A proline set within a helix lies at the center of a largely helical site on the target, a CHP02436-containing protein from Cyanobacteriota. The binder modeled against it is a nanobody. All structures and binding effects described here are computed estimates, untested by experiment.

Target sequence: MNQQQHITDRTFNFAVRIVNLCKILDEKPGVGRVLYKQLIRSGTSIGANVEESQSAQSKADFVSKLQIALKEAKETKYWLRILVTTSIVEEHKLLPLITENEEIIKVLAAIVVKTKQNQSS

Starting nanobody: EVQLVESGGGLVQAGGSLRLFCAASGFTVSSSDMAWLRQAPGKRREWVALIGPYGPTNYAKSVKDRFTISRDNAKNTVSLQMNSLKPEDTAIYFCAKYEDYEDIDDFSWGQGTQVTVSS

Predicted complex (target, then binder):
């Protein structure tokens, strides 16, 4: 599995897990019900932009789409941090998402760097 | 029928090492997020280490660089190597399997194994 297919699958699976968490947050009244709307948008947008990058018409377009995905991944990290810091969800329950979110950020950043290096040839 | 059985606990001097094992049945450890948690007397259960299905690991700050989580897919086990043990590491250690957020309290754990670190 090449690096692009691997990240496409990972970001899709991550989005599914975000949706499942958000279904739980939606079940209970409170600020978590409001906050999940931001989390679900950013968390699912990561994979959506990675998918769009597969149809990029240039390396510059590809980099642009992945930079958007990277921005969405960092925003998702912010919302997960809010959920933990405010005790809406206990940290240990979000560890899988927090850990995978950080890895997705690293992978996307590495792909962008590698692609920009290849552009100078 | 998810079952998790921890072993390897015991009494050890400060500065010593122990290796904990978690034997899993009813699921494949390679496809799940697996973690070690611990509970000291009178305290809430806290997370220690996590290993995800893609391989990434994460550690609590108090144990980072001293503890190592790993899994053996052939034996369907997870282990925790604990080095440079401190009295503060004294606790019951639990192996846990995360579910995919189908319920808010949605993960499984075993009965735990006692680790006691004497000064």
């Amino acid at each position: 599995m090449n690096q692009q297919q691997h990240i496409t699958d990972r970001t899709f699976n991550f989005a599914v897990r975000i949706v499942n968490l958000c279904k739980i947050l939606d079940e209970k009244p409170g600020v978590g019900r409001v906050l999940y709307k931001q989390l679900i948008r950013s968390g699912t947008s990561i994979g959506a932009n990675v998918e769009e990058s597969q149809s990029a018409q240039s390396k510059a377009d590809f980099v642009s789409k992945l930079q958007i995905a990277l921005k969405e991944a960092k925003e998702t990290k912010y919302w997960l941090r809010i959920l933990v810091t405010t005790s809406i969800v206990e940290e240990h329950k979000l560890l899988p998402l927090i850990t995978e979110n950080e890895e997705i950020i690293k992978v996307l950043a590495a792909i962008v760097v590698k692609t920009k290096q290849n552009q100078s040839s | 029928e998810v079952q998790l059985v921890e072993s390897g606990g015991g009494l050890v001097q400060a500065g010593g090492s122990l290796r904990l094992f978690c034997a899993a049945s009813g699921f494949t450890v390679s496809s799940s997020d697996m973690a070690w948690l611990r509970q000291a007397p009178g305290k809430r259960r806290e997370w220690v280490a996590l290993i995800g299905p893609y391989g990434p690991t994460n550690y609590a700050k108090s144990v980072k660089d001293r503890f190592t989580i790993s899994r053996d897919n052939a034996k369907n086990t997870v282990s925790l190597q604990m080095n440079s043990l401190k009295p503060e590491d004294t606790a019951i250690y639990f192996c846990a399997k995360y579910e995919d957020y189908e319920d808010i309290d949605d993960f499984s754990w075993g009965q735990g194994t006692q680790v006691t670190v004497s000064s």

Residues are numbered sequentially along each chain, not by an antibody scheme. The target's proline, P96, is covered by nanobody D33, L50 and Y98, from CDR1, CDR2 and CDR3 respectively. Each candidate carries one or two swaps made in the template, the best design so far, which is initially the starting nanobody.

The Y98N candidate's predicted affinity sinks far below the template's. In the template, this CDR3 tyrosine rests on target P96 and hydrogen bonds to the backbone of target H92. With asparagine, no reliable bound arrangement emerges. The short amide presumably cannot reach as far or replace the ring's broad surface.

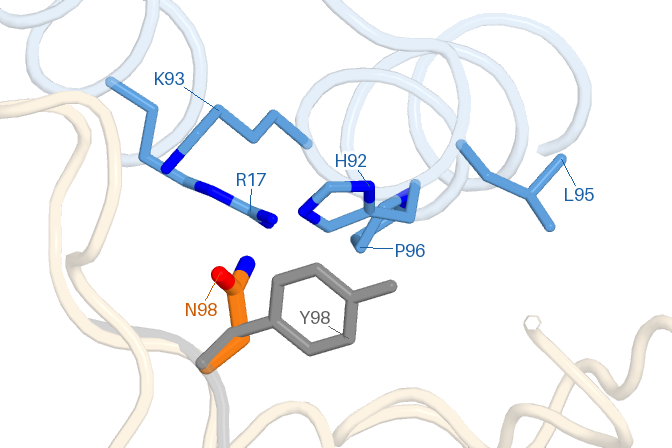
Y98N near target R17, H92, K93, L95 and P96, with the old side chain gray, the new one orange and target residues blue. Here and below, any dashes link polar atoms that lie close in one sampled model; only those that persist from model to model count as bonds in the text.

Engineered into the template, D105E is predicted to preserve binding. The CDR3 aspartate forms a salt bridge with target K93, whereas the longer glutamate only grazes that lysine. This particular ion pair therefore seems dispensable, but the swap offers no advantage and D105 stays.

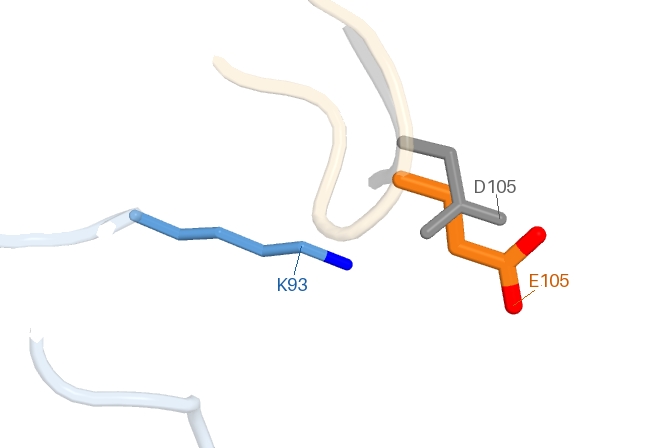
D105E beside target K93.

For Y54H with I104L, expected affinity is essentially unaltered. In CDR2, the tyrosine lies against target H6, R10 and E100 and hydrogen bonds to N13, while histidine keeps only the R10 contact. In CDR3, the isoleucine skims target I24 and K93, while leucine settles against I24 and V89. Nanobody F107 also gains contact with target K93. Losses and gains may cancel, or both may be minor. Neither swap is kept.

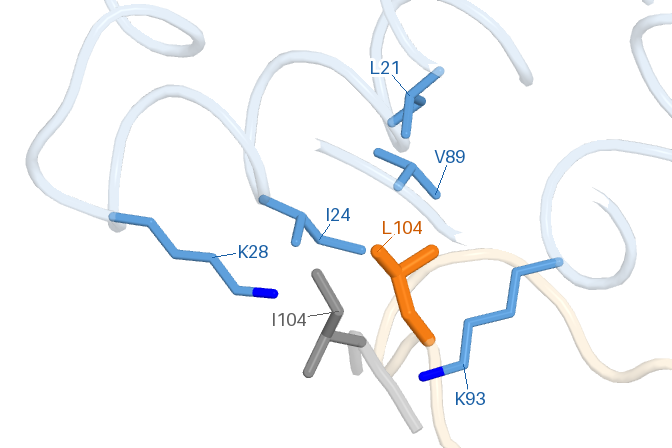
I104L among target L21, I24, K28, V89 and K93.

When Y98Q is introduced into the template, modeled binding declines sharply. Glutamine is longer than asparagine, yet this candidate also cannot be placed on the target with confidence. Extra reach in an amide apparently does not replace the tyrosine's ring on target P96 and its bond to the H92 backbone.

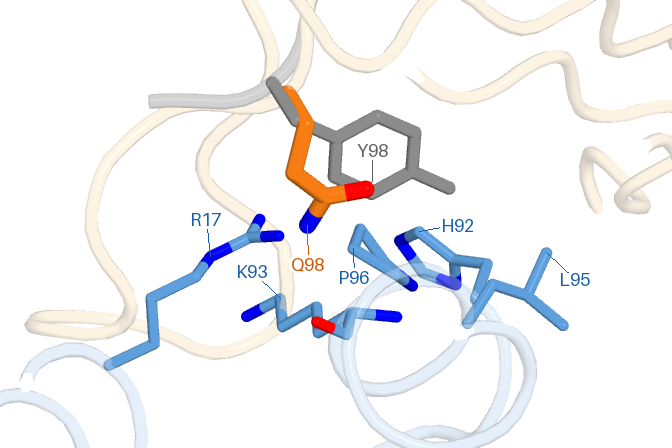
Y98Q, laid onto the earlier design's pose, with target R17, H92, K93, L95 and P96.

The candidate combining E99D and E102Q has a predicted affinity above the template's. Neither acid at CDR3 position 99 makes a lasting target contact. At position 102, glutamate brushes target I24 and glutamine brushes N20 and I24, while nearby nanobody I104 gains packing against target V89. These modest changes do not explain the result, and neither swap can be credited alone. Both enter the template.

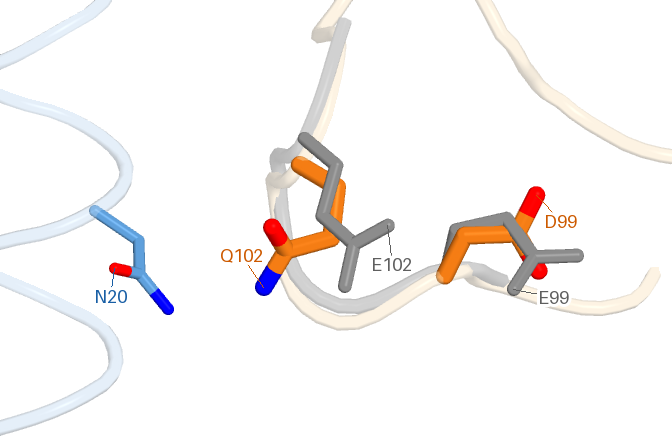
E102Q and E99D with target N20.

Built into this template, D33Q is predicted to loosen binding greatly. The CDR1 aspartate pairs with the positive charge of target R17 and lies against P96. The glutamine candidate yields no dependable model of the complex. Because the swap both removes a charge and lengthens the side chain, either change could be responsible.

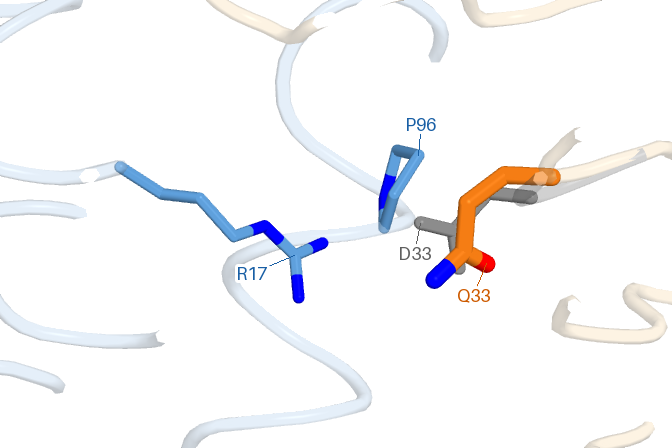
D33Q with target R17 and P96.

For P56T, computed affinity is improved. The template's CDR2 proline contacts target E103, and threonine contacts both T99 and E103. Its small, branched side chain, bearing a methyl and a hydroxyl, plausibly fits this polar stretch of helix better. T56 is carried forward.

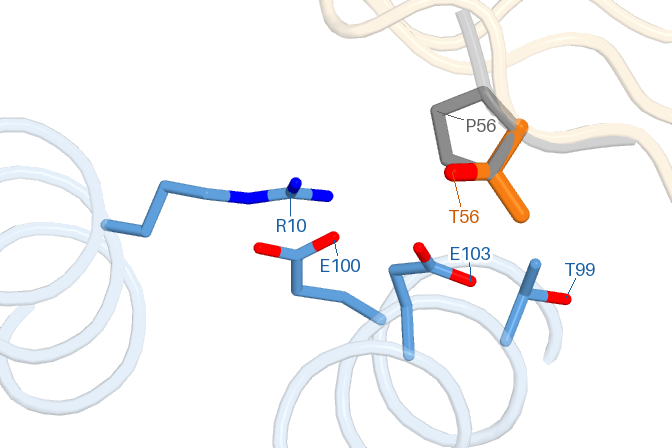
P56T near target R10, T99, E100 and E103.

When G52N is introduced, predicted binding improves. Glycine at this CDR2 position has no persistent contact, whereas asparagine hydrogen bonds to target E100. An amide is a good donor to a carboxylate, so the new bond is a likely source of the gain. In CDR3, the backbone of D99 also acquires a hydrogen bond to target R17, and Y101 meets target P96. N52 joins the template.

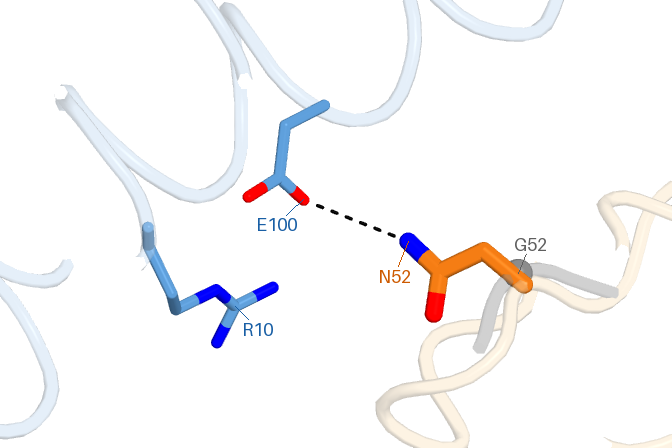
G52N with target R10 and E100.

The candidate carrying D100G and I104F, both in CDR3, falls below the template in predicted affinity. The aspartate lies along target R17, forms a salt bridge with it and bonds through its backbone to target N20. Glycine merely brushes N20. Phenylalanine adds target L21 to the isoleucine's contacts with I24 and K93, but nanobody Y101 loses both L21 and its bond to the K93 backbone. Lost charge pairing and crowding by the new ring are both possible causes. The template is unchanged.

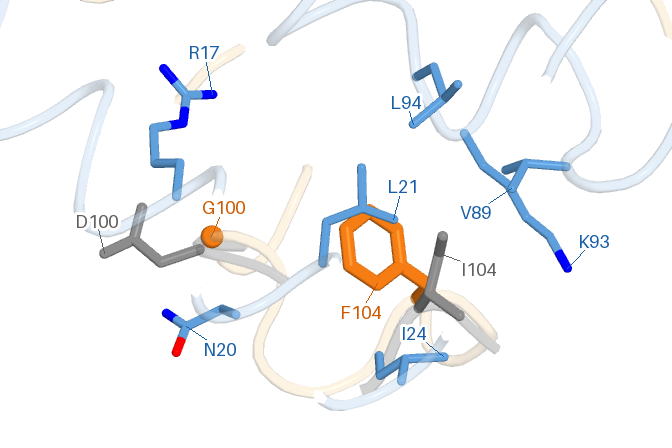
I104F and D100G with target residues including R17, N20, L21, I24 and K93.

Engineered in together, D33Y and F107Y are expected to loosen binding severely. Tyrosine at position 33 still touches target R17 and P96 but cannot form the salt bridge. In CDR3, Y107 keeps the phenylalanine's contact with target K93 and adds packing and a hydrogen bond to H92. Elsewhere, nanobody W47 and N52 lose their hydrogen bonds to target E91 and E100, and nanobody L50 leaves target P96. The added bulk may unseat the wider interface, and neither swap is retained.

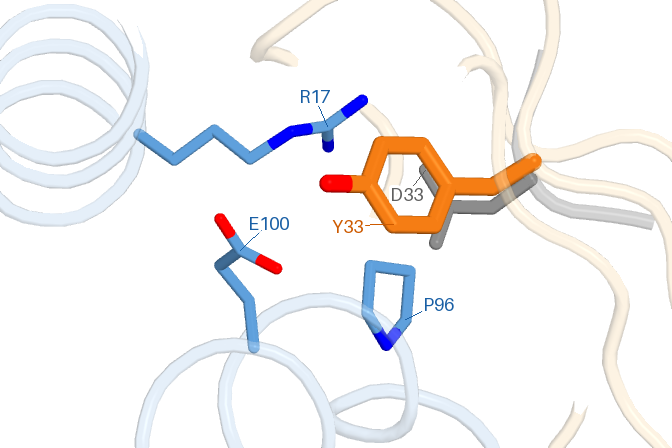
D33Y with target R17, P96 and E100.

For Y101S, predicted affinity is compromised. This CDR3 tyrosine spreads across target R17, N20, L21, P96 and L97 and hydrogen bonds to the K93 backbone. Serine offers only a bond from its own backbone to target N20. Nanobody Q102 takes over the bond to K93, but nanobody D100 loses its salt bridge to target R17. The rearranged loop seems unable to compensate for the missing tyrosine.

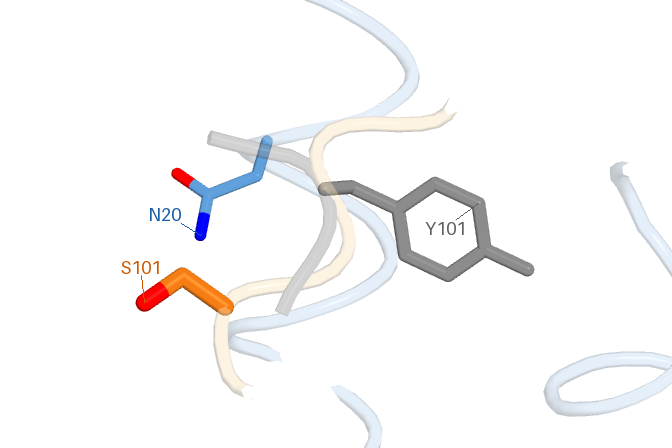
Y101S beside target N20, with the old binder laid onto the new pose.

When L50I and D99L are introduced, computed binding declines. Isoleucine in CDR2 covers the same target residues as leucine, namely L95, P96 and T99. In CDR3, L99 lacks the aspartate's backbone bond to target R17, and neighboring Y98 loses contact with target K93. An altered loop shape is a reasonable explanation, although a poorer fit of isoleucine cannot be excluded. L50 and D99 stay.

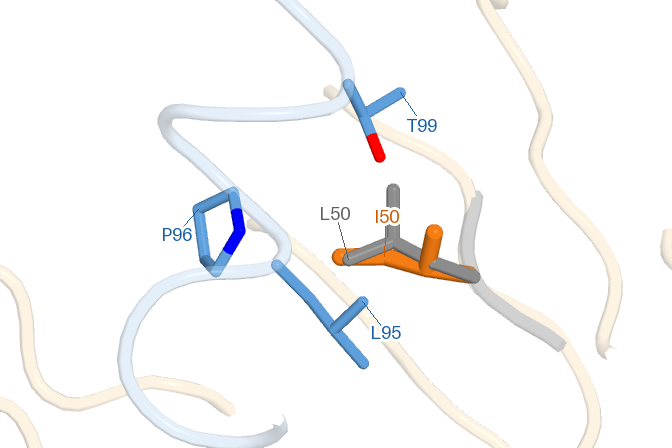
L50I against target L95, P96 and T99.

The Y101F candidate's modeled affinity drops below the template's. Phenylalanine still packs broadly, against target N20, L21, K93, L94 and L97, but the bond to the K93 backbone and the contacts with R17 and P96 disappear. Nanobody Y54 and D99 also lose their bonds to target N13 and R17. Since only a hydroxyl is removed, that group probably helps to anchor and orient the ring.

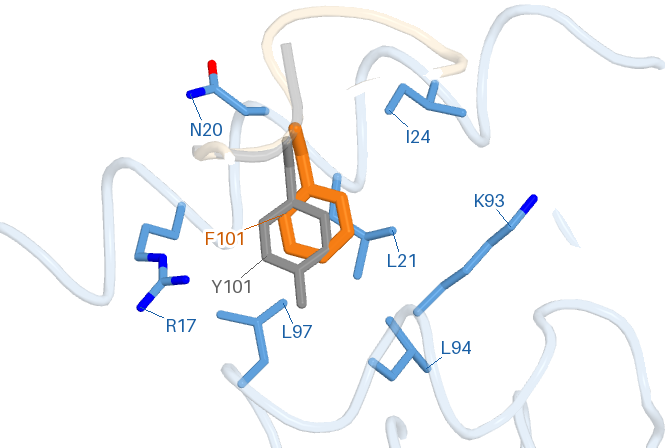
Y101F among target R17, N20, L21, I24, K93, L94 and L97.

Placed in the template, D33Y and Y101N are predicted to loosen binding. Y33 touches target R17 and P96 without the aspartate's salt bridge, and N101 trades the tyrosine's extensive packing for a backbone bond to target N20. Nanobody Q102 moves against target R17 and L97 and bonds to the K93 backbone. This may soften the loss, which is smaller than for D33Y with F107Y, but neither pair isolates the cost of D33Y.

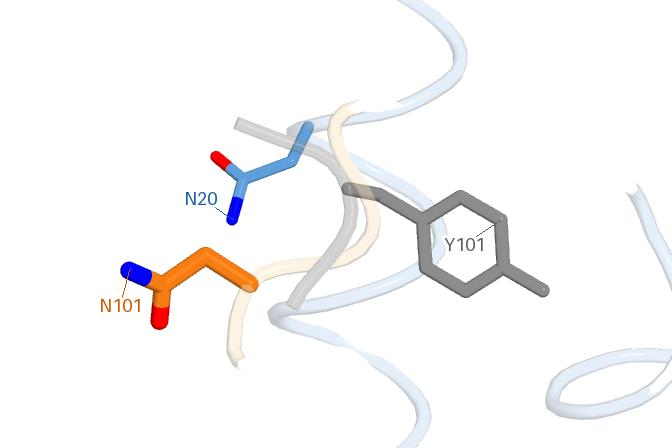
Y101N beside target N20, with the old binder superimposed on the new pose.

For D100Q, expected affinity is reduced. Glutamine scarcely reaches target R17, giving up the aspartate's salt bridge to it and the backbone bond to N20. Nanobody D99 and Y101 lose their hold on R17 as well. Together with the candidate containing D100G, this single swap suggests that a negative charge here helps to organize CDR3 around the arginine.

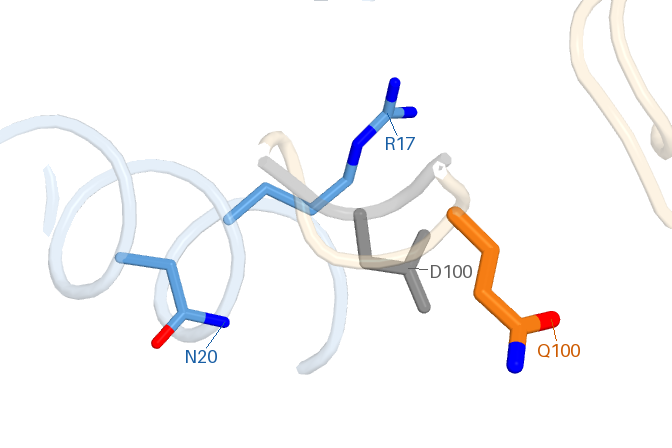
D100Q with target R17 and N20.

When D33E is introduced, predicted binding declines steeply. Glutamate retains both the salt bridge to target R17 and the contact with P96, so the local contacts do not account for the size of the loss. Farther away, nanobody Y54 and D99 lose their bonds to target N13 and R17, and nanobody Y98 parts from target K93. The extra methylene may shift the nanobody's seating, which would make length important here even when charge is conserved.

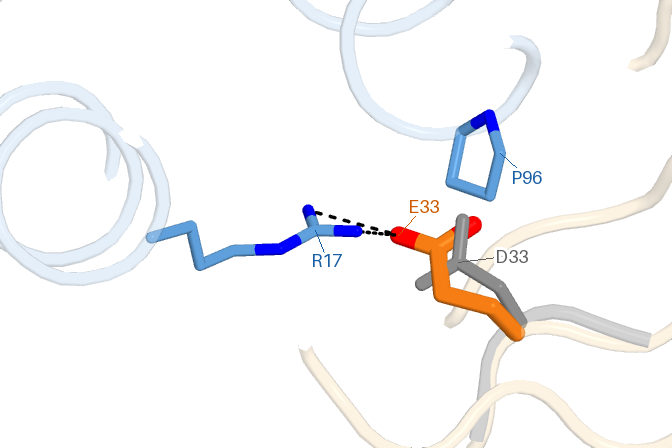
D33E with target R17 and P96.

The candidate with Y54Q and Y101D sinks far below the template in computed affinity. Q54 only skims target H6, R10 and E100 and lacks the tyrosine's bond to N13. D101 makes just a backbone bond to target N20, and nanobody D100 loses its salt bridge to target R17. Removing rings from both CDR2 and CDR3 probably weakens separate parts of the interface, and a carboxylate is a poor match for target L21 and L97.

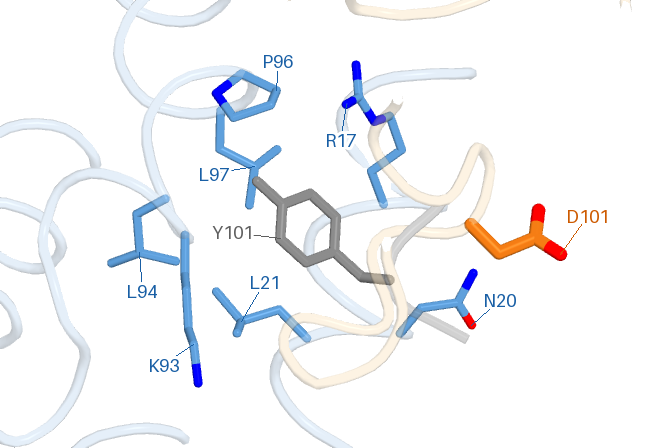
Y101D among target R17, N20, L21, K93, L94, P96 and L97.

Engineered into the template, Y98W is predicted to loosen binding greatly. Tryptophan stays on target P96 and reaches R17, but it gives up the tyrosine's packing on H92 and K93 and the bond to the H92 backbone. Nanobody D99 and D100 also lose their backbone bonds to the target. Since a larger ring fares poorly, as the smaller amides do, the position appears to need tyrosine's particular shape and hydroxyl placement.

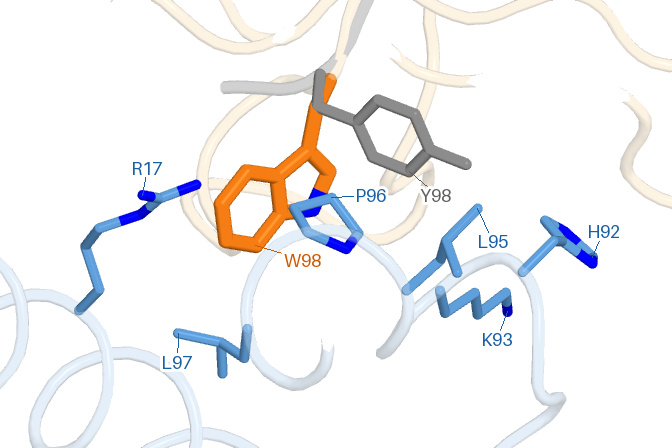
Y98W among target R17, H92, K93, L95, P96 and L97.

The best design overall carries G52N, P56T, E99D and E102Q. Its predicted binding is far better than that of the starting nanobody, and its interface is modeled with confidence.

Final nanobody: EVQLVESGGGLVQAGGSLRLFCAASGFTVSSSDMAWLRQAPGKRREWVALINPYGTTNYAKSVKDRFTISRDNAKNTVSLQMNSLKPEDTAIYFCAKYDDYQDIDDFSWGQGTQVTVSS

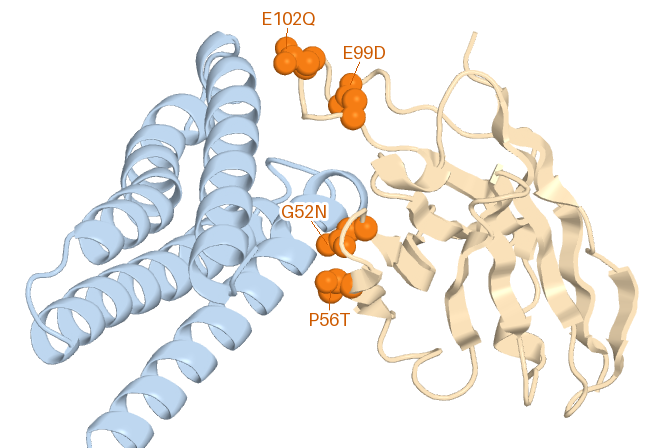
The whole final complex, with the target pale blue, the nanobody pale orange and side chains that differ from the start as orange spheres.

The predictions favor a binder that meets target R17 with aspartates at nanobody positions 33 and 100, and covers the surface around target P96 with tyrosines at positions 98 and 101. These tyrosines combine ring packing with hydrogen bonds to the target backbone at H92 and K93. Nanobody W47 and L50 extend the packing over target L95, although no candidate isolates their contribution.

In CDR2, the predictions favor compact polar side chains: an asparagine at 52 that bonds to target E100, and a threonine at 56 that, in the final model, touches target E103 and bonds to R10. In CDR3, D99 and Q102 are favored as a pair. There is some latitude at the margins, where D105E and the combination of Y54H with I104L leave expected binding about level.

The changes to avoid are those that remove the charge at nanobody position 33 or 100, lengthen the side chain at 33, or replace the tyrosine at 98 or 101. At the center of this site, even swaps as conservative as aspartate to glutamate or tyrosine to phenylalanine are predicted to cost affinity.